Tuning a nanobody against a KARI Rossmann domain

The starting design is a 112-residue nanobody, modelled against a KARI N-terminal Rossmann domain-containing protein from Bacillales. Nothing here is measured: the structures are computed, and every outcome rests on how a prediction model rates the interface.

Target sequence: MNDKEFEQLILKCYSNKTVAILGYQDNGGQQRANFLRNHGINVVIGLRIGDENWGLAEQDGFTVLPVWEAAELSQVAQVW

Starting nanobody: EVQLVESGGGLVQAGGSLRLSCVASGIIIANDPMAWYRQPPGNERDWVATILLDVTVYADSVKGRFTVSRDNAKNTLYLQMNSLEPEDTATYYCWDGFTDIWGQGTLVTVSS

This is the structural model for those sequences.
């Protein structure tokens, strides 16, 4: 599968969906949230209230919600 | 350290079956786009199958014979290979599409 076919699969799977990334760790949710956003996918970050990465996720331009709200809003939730 | 480790390769007769496993450590692969590739001896690496969410896609040469699946509780990707042909002889690699991490490969040899 070449890069264009892979992008088309990503869009096919996530088109018209909001993806919740639950957690915002380096080498985890950060990498995946950026990947999906860079491919035009609507992404929200779900974190526990008081999570040390809350501010970082907002600074990176993501919408951040409490975990259960992010999961409820989204059609696909991915834990990191 | 982050690793994908393939296993389950070996020598099998044509028409036989094998199940390959790809176990991830240091990274959670649940819901990642995951793929199997293979490199036949002396040839380039060819795409075999991809799984993303509940969608699976196969190369034409393996459709109906191979099935990709995963077990998120075990952090493991599988490739069930049925009706094996000598042309399926290759080193099989696991790939995580979000992280671009590759496994080291497992050798499958299909004898006639």

Numbering runs sequentially along each chain, without an antibody scheme. The nanobody's CDR2 lies along the target helix carrying Leu9, Ile10, Cys13 and Tyr14. Its CDR3 meets target Phe6 and the helical stretch around Arg32 and Phe35, while CDR1 reaches Arg32 and the strand residue Gln78. Every change below is to the nanobody.

1. What happens with Asn31→Tyr and Thr50→Ala together? Asn31 in CDR1 touches target Gln78 and forms a backbone hydrogen bond with it, while Thr50 in CDR2 rests on target Leu9. The pair is expected to enhance affinity, and this variant becomes the running best. Tyr31 lies against target Gln78 and Trp80 and hydrogen-bonds to the Val79 backbone, Ala50 meets target Met1, and nanobody Ile28 gains Trp80. The ring's wider reach may help, but this comparison cannot divide the credit.

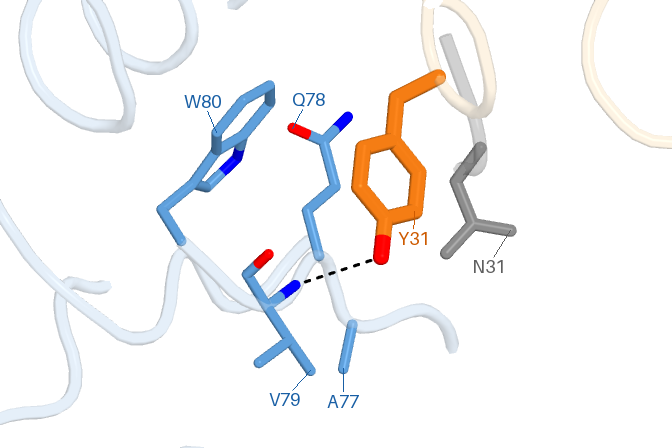
Asn31→Tyr beside target Ala77, Gln78, Val79 and Trp80, with the old side chain gray, the new one orange and target residues blue. Throughout, dashed lines are the polar contacts of just the one model drawn; a bond that most other predictions lack is treated as absent in the text.

2. How does Val55→Phe fare in CDR2? The valine sits against Leu9, Lys12 and Cys13 on the target helix. Predicted binding is much weaker. Phenylalanine keeps Lys12 and Cys13 but misses Leu9, and nanobody Ile28 leaves target Trp80. A compact side chain probably nestles between these helical turns better than a ring.

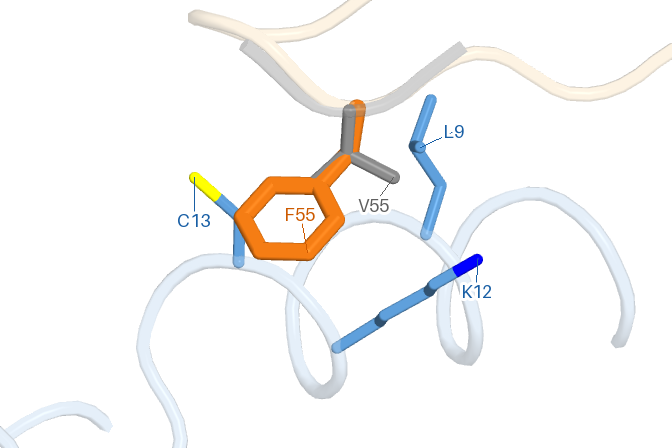
Val55→Phe with target Leu9, Lys12 and Cys13.

3. What about Tyr31→Leu with Leu53→Val? Tyr31 engages target Gln78, Val79 and Trp80, and Leu53 in CDR2 touches target Tyr14. The variant comes out far behind in the prediction, with no reliable placement on the target. Both side chains shrink and one loses its hydroxyl, so either could be responsible.

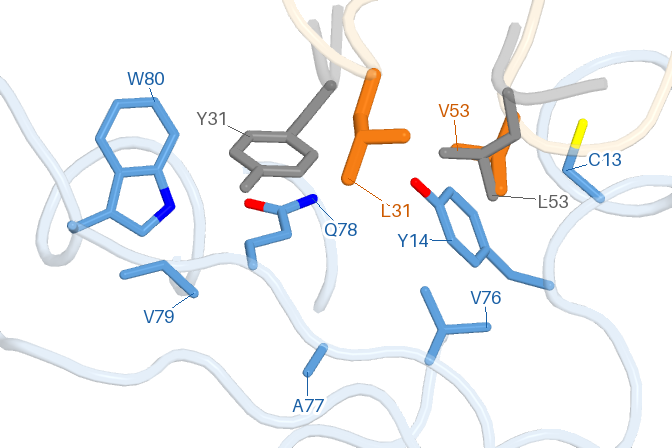
Tyr31→Leu and Leu53→Val, laid onto the earlier pose, near target Cys13, Tyr14 and Val76 through Trp80.

4. Where does Phe98→Trp lead? This CDR3 phenylalanine contacts target Gln31, Arg32 and Phe35. The change is expected to reduce affinity sharply. Tryptophan retains Arg32 and Phe35 but drops Gln31, and nanobody Tyr31 and Ile28 lose their hydrogen bond and Trp80 contact, respectively. The larger ring may nudge the whole nanobody out of position.

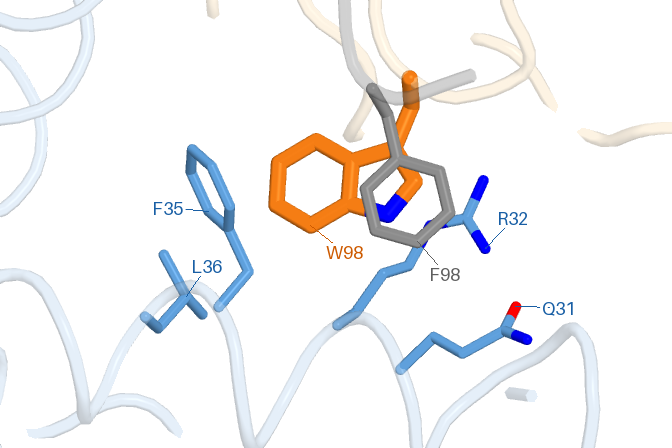
Phe98→Trp with target Gln31, Arg32, Phe35 and Leu36.

5. What does Leu52→Trp do? Leu52 in CDR2 fits among target Leu9, Ile10, Cys13 and Tyr14. This variant is expected to be a far weaker binder, and the model cannot settle on a pose. Tryptophan suits the patch's hydrophobic character but is plausibly the wrong shape for it.

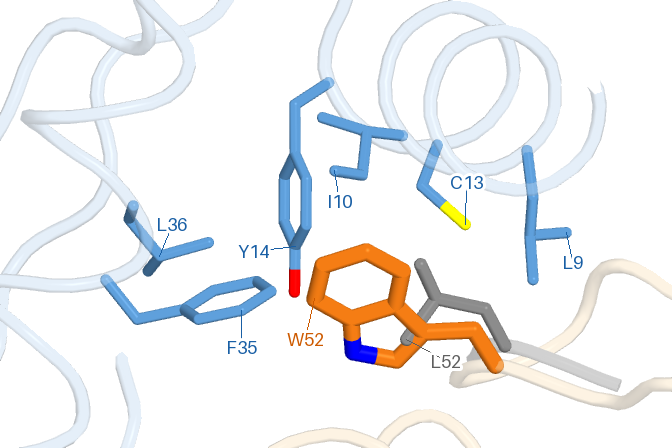
Leu52→Trp with target Leu9, Ile10, Cys13, Tyr14, Phe35 and Leu36.

6. And Asp32→Tyr? The CDR1 aspartate forms a salt bridge with target Arg32. Predicted binding is greatly reduced, and the arrangement of the complex becomes uncertain. Tyrosine both removes the negative charge and adds bulk, either of which could upset this site.

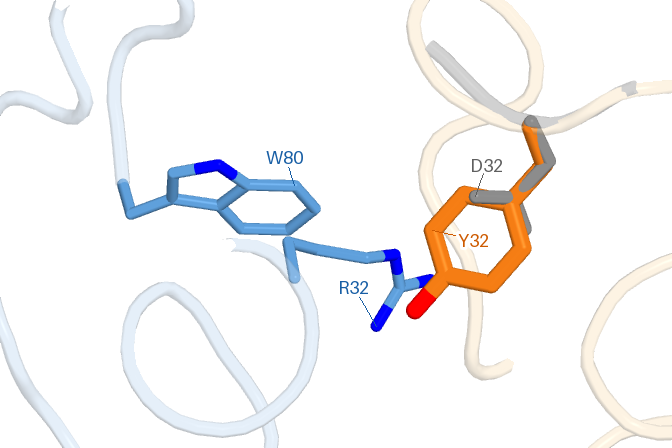
Asp32→Tyr, laid onto the earlier pose, with target Arg32 and Trp80.

7. How do Tyr31→Val and Val55→Tyr behave together? Tyr31 spans target Gln78 to Trp80, while Val55 meets target Leu9, Lys12 and Cys13. The prediction puts this variant far behind and offers no dependable pose. The ring at 55 recalls variant 2, though losing the tyrosine at 31 may matter as much.

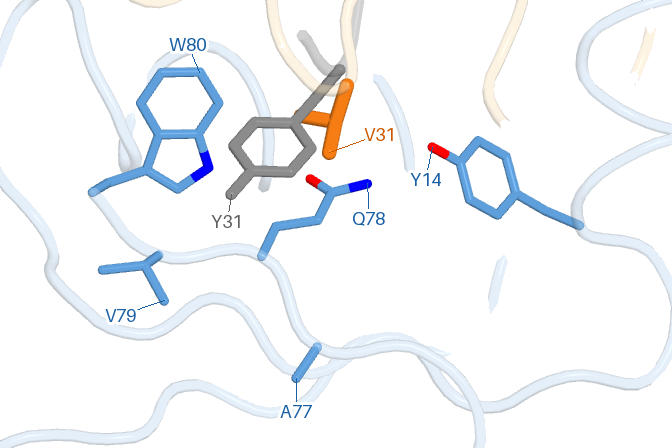
Tyr31→Val with target Tyr14 and Ala77 through Trp80.

8. What follows from Ile28→Leu plus Leu52→Phe? Ile28 in CDR1 touches target Trp80, and Leu52 covers the helical patch from target Leu9 to Tyr14. Predicted binding is much weaker, with no trustworthy docking. A poorly fitting ring at 52 would agree with variant 5, but the change at 28 cannot be excluded.

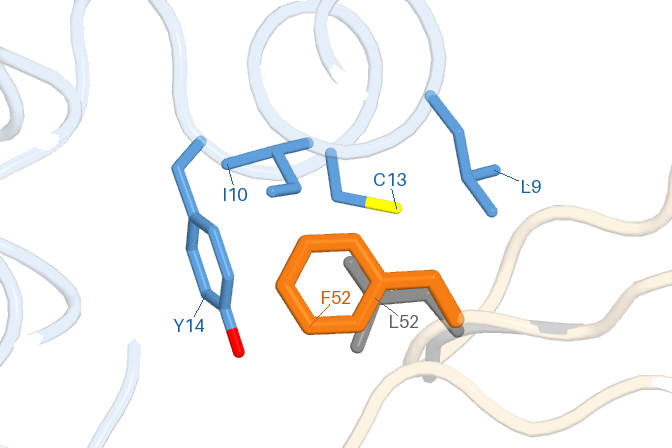
Leu52→Phe, laid onto the earlier pose, with target Leu9, Ile10, Cys13 and Tyr14.

9. What if Tyr31→Asn restores the original residue while Ala50 stays? The tyrosine contacts target Gln78 and Trp80 and bonds to the Val79 backbone. Reverting is expected to reduce affinity substantially. Asparagine touches Gln78 and Trp80 but lacks that bond, and nanobody Ile28 loses Trp80. With Ala50 present, then, the tyrosine itself matters, perhaps through its longer reach.

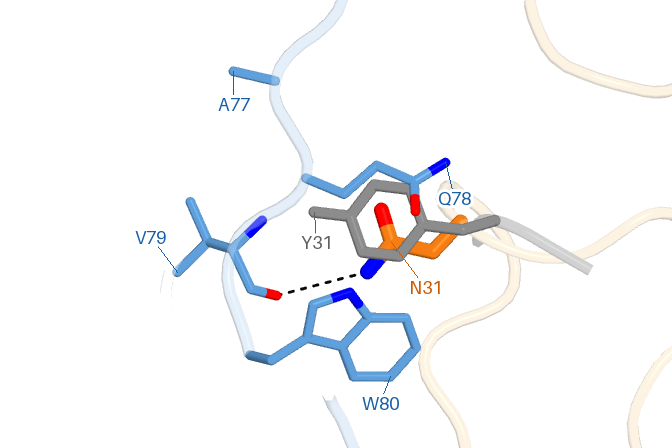
Tyr31→Asn with target Ala77 through Trp80.

10. How about Tyr31→Ala, which trims the side chain lying against target Gln78 and Trp80 to a methyl group? It comes out far behind in the prediction. Alanine keeps only Gln78. Nanobody Pro33 gains target Ile10 and Phe98 trades its packing against target Gln31 for a backbone hydrogen bond, but these apparently cannot replace the ring and hydroxyl.

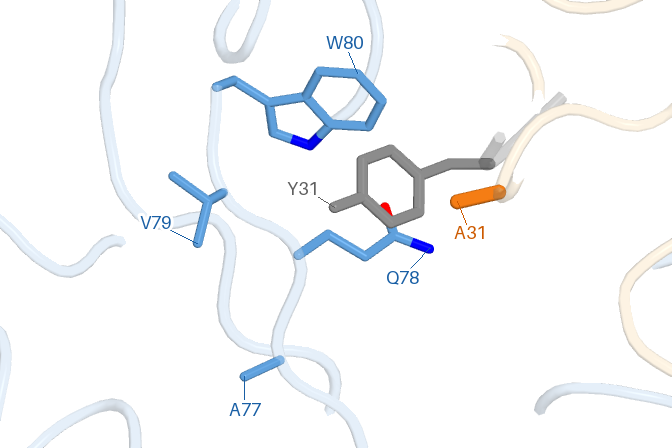
Tyr31→Ala with target Ala77 through Trp80.

11. What does moving a branch point do, as in Leu52→Ile? Leucine touches target Leu9, Ile10, Cys13 and Tyr14. Predicted binding is much reduced. Isoleucine exchanges Tyr14 for Phe6, and nanobody Val55 loses target Leu9 and Lys12, although other contacts form nearby. Since the two residues are isomers, shape seems to count here beyond hydrophobicity.

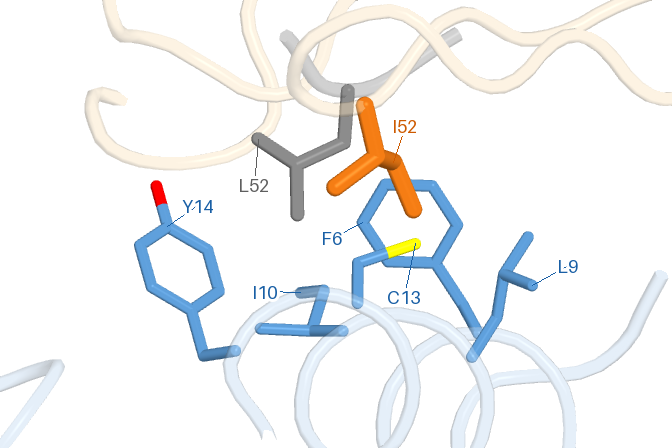
Leu52→Ile with target Phe6, Leu9, Ile10, Cys13 and Tyr14.

12. Where do Leu53→Ala and Val55→Asp take the design? Leu53 leans on target Tyr14, and Val55 on target Leu9, Lys12 and Cys13. The result is expected to be a much weaker binder, and its position is unresolved. Aspartate could in principle pair with Lys12, but both changes strip away hydrophobic surface, which is a plausible cost.

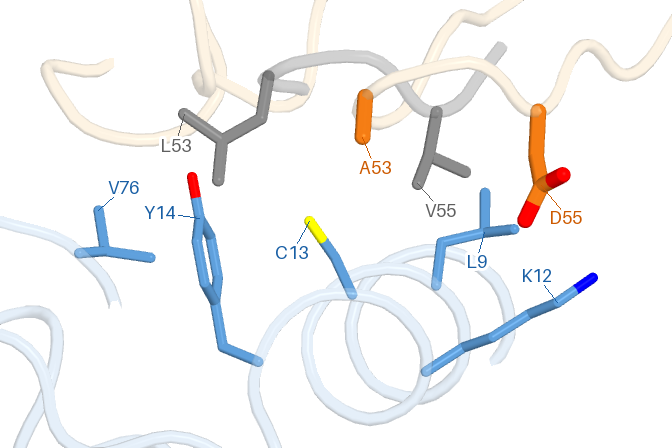
Val55→Asp and Leu53→Ala with target Leu9, Lys12, Cys13, Tyr14 and Val76.

13. What comes of Tyr31→Ala with Leu52→Ala? The old residues hold the target's Gln78 to Trp80 segment and its Leu9 to Tyr14 patch, respectively. Predicted binding is far weaker. Ala31 now touches target Ala77 and forms a backbone hydrogen bond with Tyr14, while Ala52 keeps only Leu9 and Cys13. This suggests the nanobody shifts once both large side chains are gone.

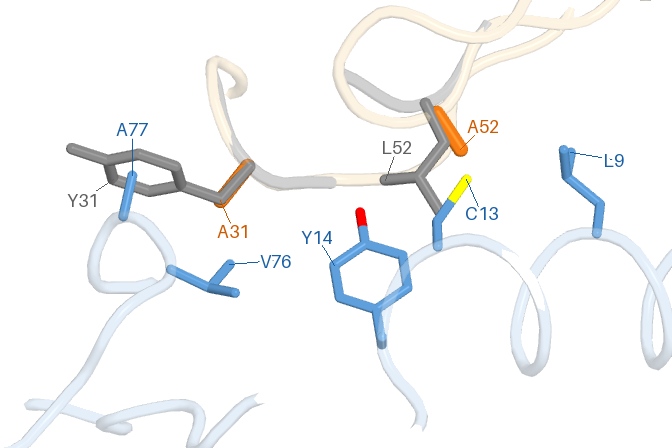
Tyr31→Ala and Leu52→Ala, with the old binder laid onto the new pose, near target Leu9, Cys13, Tyr14, Val76 and Ala77.

14. And Leu52→Asp with Gly97→Leu? Leu52 sits among target Leu9, Ile10, Cys13 and Tyr14, whereas Gly97 in CDR3 only grazes target Phe6. This pair is expected to reduce affinity greatly, and no convincing pose emerges. Burying a charge in a hydrophobic patch is costly, and replacing glycine might also strain the loop.

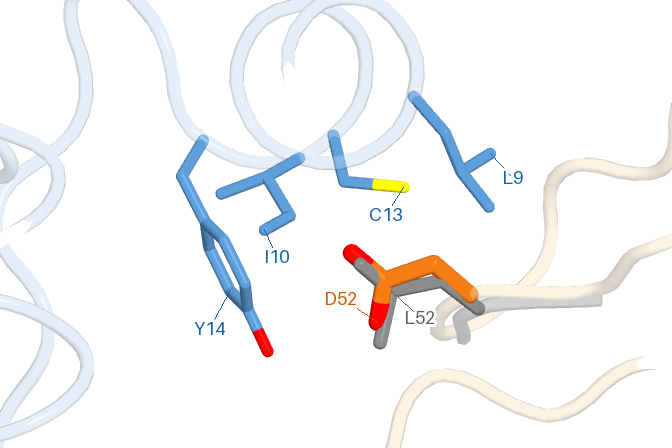
Leu52→Asp, laid onto the earlier pose, with target Leu9, Ile10, Cys13 and Tyr14.

15. What is the effect of Val57→Met? This CDR2 valine just brushes target Met1. Predicted binding is improved, and Met57 joins Tyr31 and Ala50 in the running best. Methionine contacts target Met1, Glu5 and Leu9, while nanobody Leu53 picks up target Cys13 and Ile28 lets go of Trp80. The longer, flexible chain likely covers surface that valine could not reach.

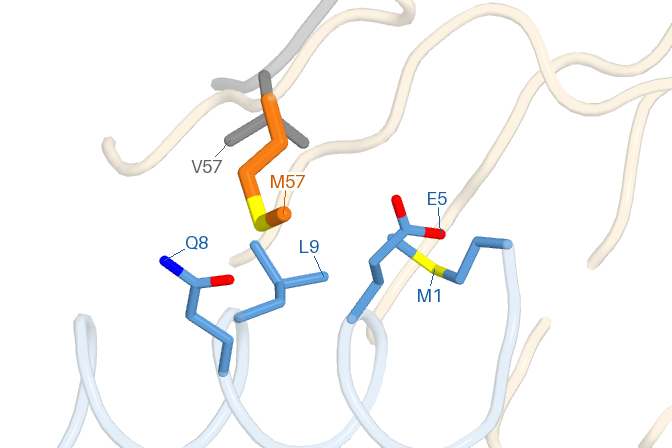
Val57→Met with target Met1, Glu5, Gln8 and Leu9.

16. How does Tyr31→Lys compare? Tyrosine lies against target Gln78 and Trp80 and bonds to the Val79 backbone. The variant comes out far behind in the prediction, without a credible pose. Lysine is long and can donate hydrogen bonds, but it lacks a flat ring and brings a charge that may be unwelcome.

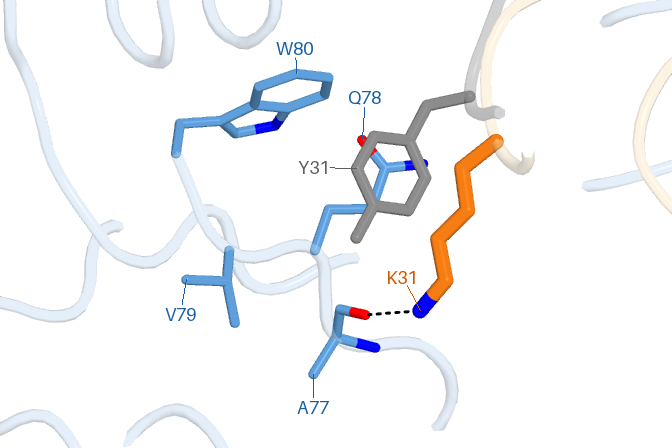
Tyr31→Lys with target Ala77 through Trp80.

17. What difference does one extra carbon make in Asp32→Glu? Aspartate pairs with target Arg32. Predicted binding is much weaker. The salt bridge survives, yet nanobody Leu52, Met57 and Phe98 lose target Tyr14, Met1 and Gln31, respectively. Accommodating the longer acid may displace the rest of the interface.

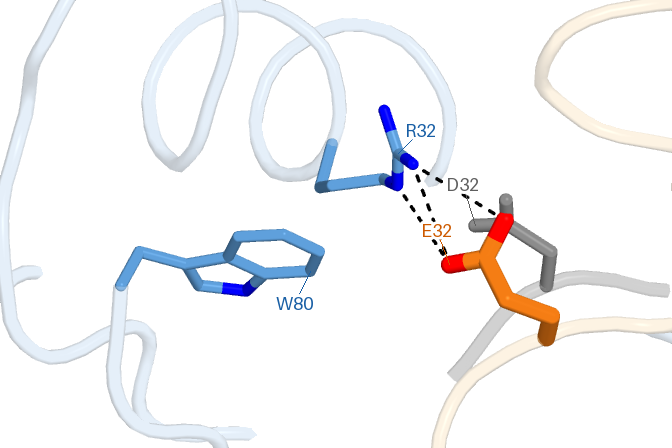
Asp32→Glu with target Arg32 and Trp80.

18. What happens with Phe98→Ile? The ring meets target Gln31, Arg32 and Phe35. This variant is expected to be a stronger binder, so Ile98 is carried into the running best. Isoleucine touches the same three residues, so the contacts alone do not explain the gain. Given tryptophan's result, a more compact side chain may simply fit better.

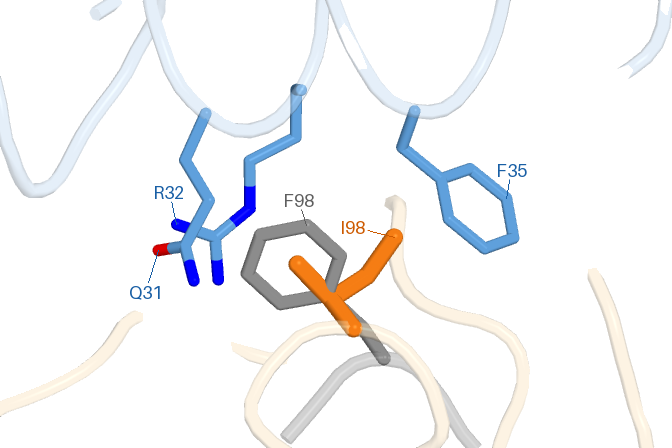
Phe98→Ile with target Gln31, Arg32 and Phe35.

19. How does Tyr31→Leu fare on its own? Tyrosine still contacts target Gln78 and Trp80 and bonds to the Val79 backbone. The change is expected to reduce affinity considerably. Leucine preserves both packing contacts but cannot make the bond, and nanobody Leu52 loses target Tyr14. Hydrophobic contact alone appears insufficient here.

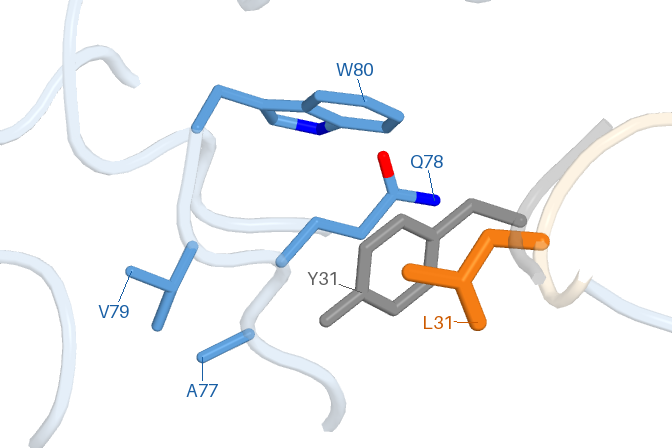
Tyr31→Leu with target Ala77 through Trp80.

The best design overall is variant 18, carrying Asn31→Tyr, Thr50→Ala, Val57→Met and Phe98→Ile. Its predicted binding is far stronger than the starting design's, and its interface is modelled with confidence.

Final nanobody: EVQLVESGGGLVQAGGSLRLSCVASGIIIAYDPMAWYRQPPGNERDWVAAILLDVTMYADSVKGRFTVSRDNAKNTLYLQMNSLEPEDTATYYCWDGITDIWGQGTLVTVSS

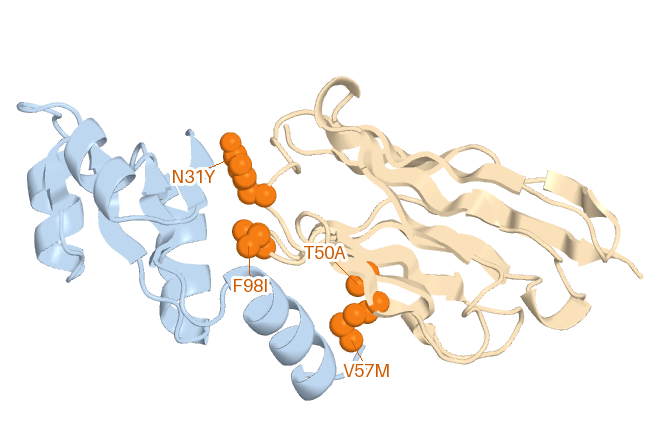
The final complex, with the target pale blue, the nanobody pale orange and side chains that differ from the start as orange spheres.

Along the target's first helix, the predictions favor well-fitted aliphatic side chains from the nanobody: leucine at 52 among Leu9, Ile10, Cys13 and Tyr14, compact valine at 55, and methionine at 57 reaching Met1, Glu5 and Leu9. Nanobody Ala50 and Leu53 complete this face, though neither is tested alone. At the target's Gln78 to Trp80 segment, they favor tyrosine at nanobody position 31, combining a ring with a hydrogen bond to the Val79 backbone. Around target Arg32, they favor the short acid Asp32 and the modestly sized Ile98, which also meets target Gln31 and Phe35.

The predictions argue against replacing nanobody Tyr31, putting rings at 52 or 55, or enlarging 98 to tryptophan. They also warn against assuming that similar residues are interchangeable, since Leu52→Ile and Asp32→Glu both carry large predicted costs.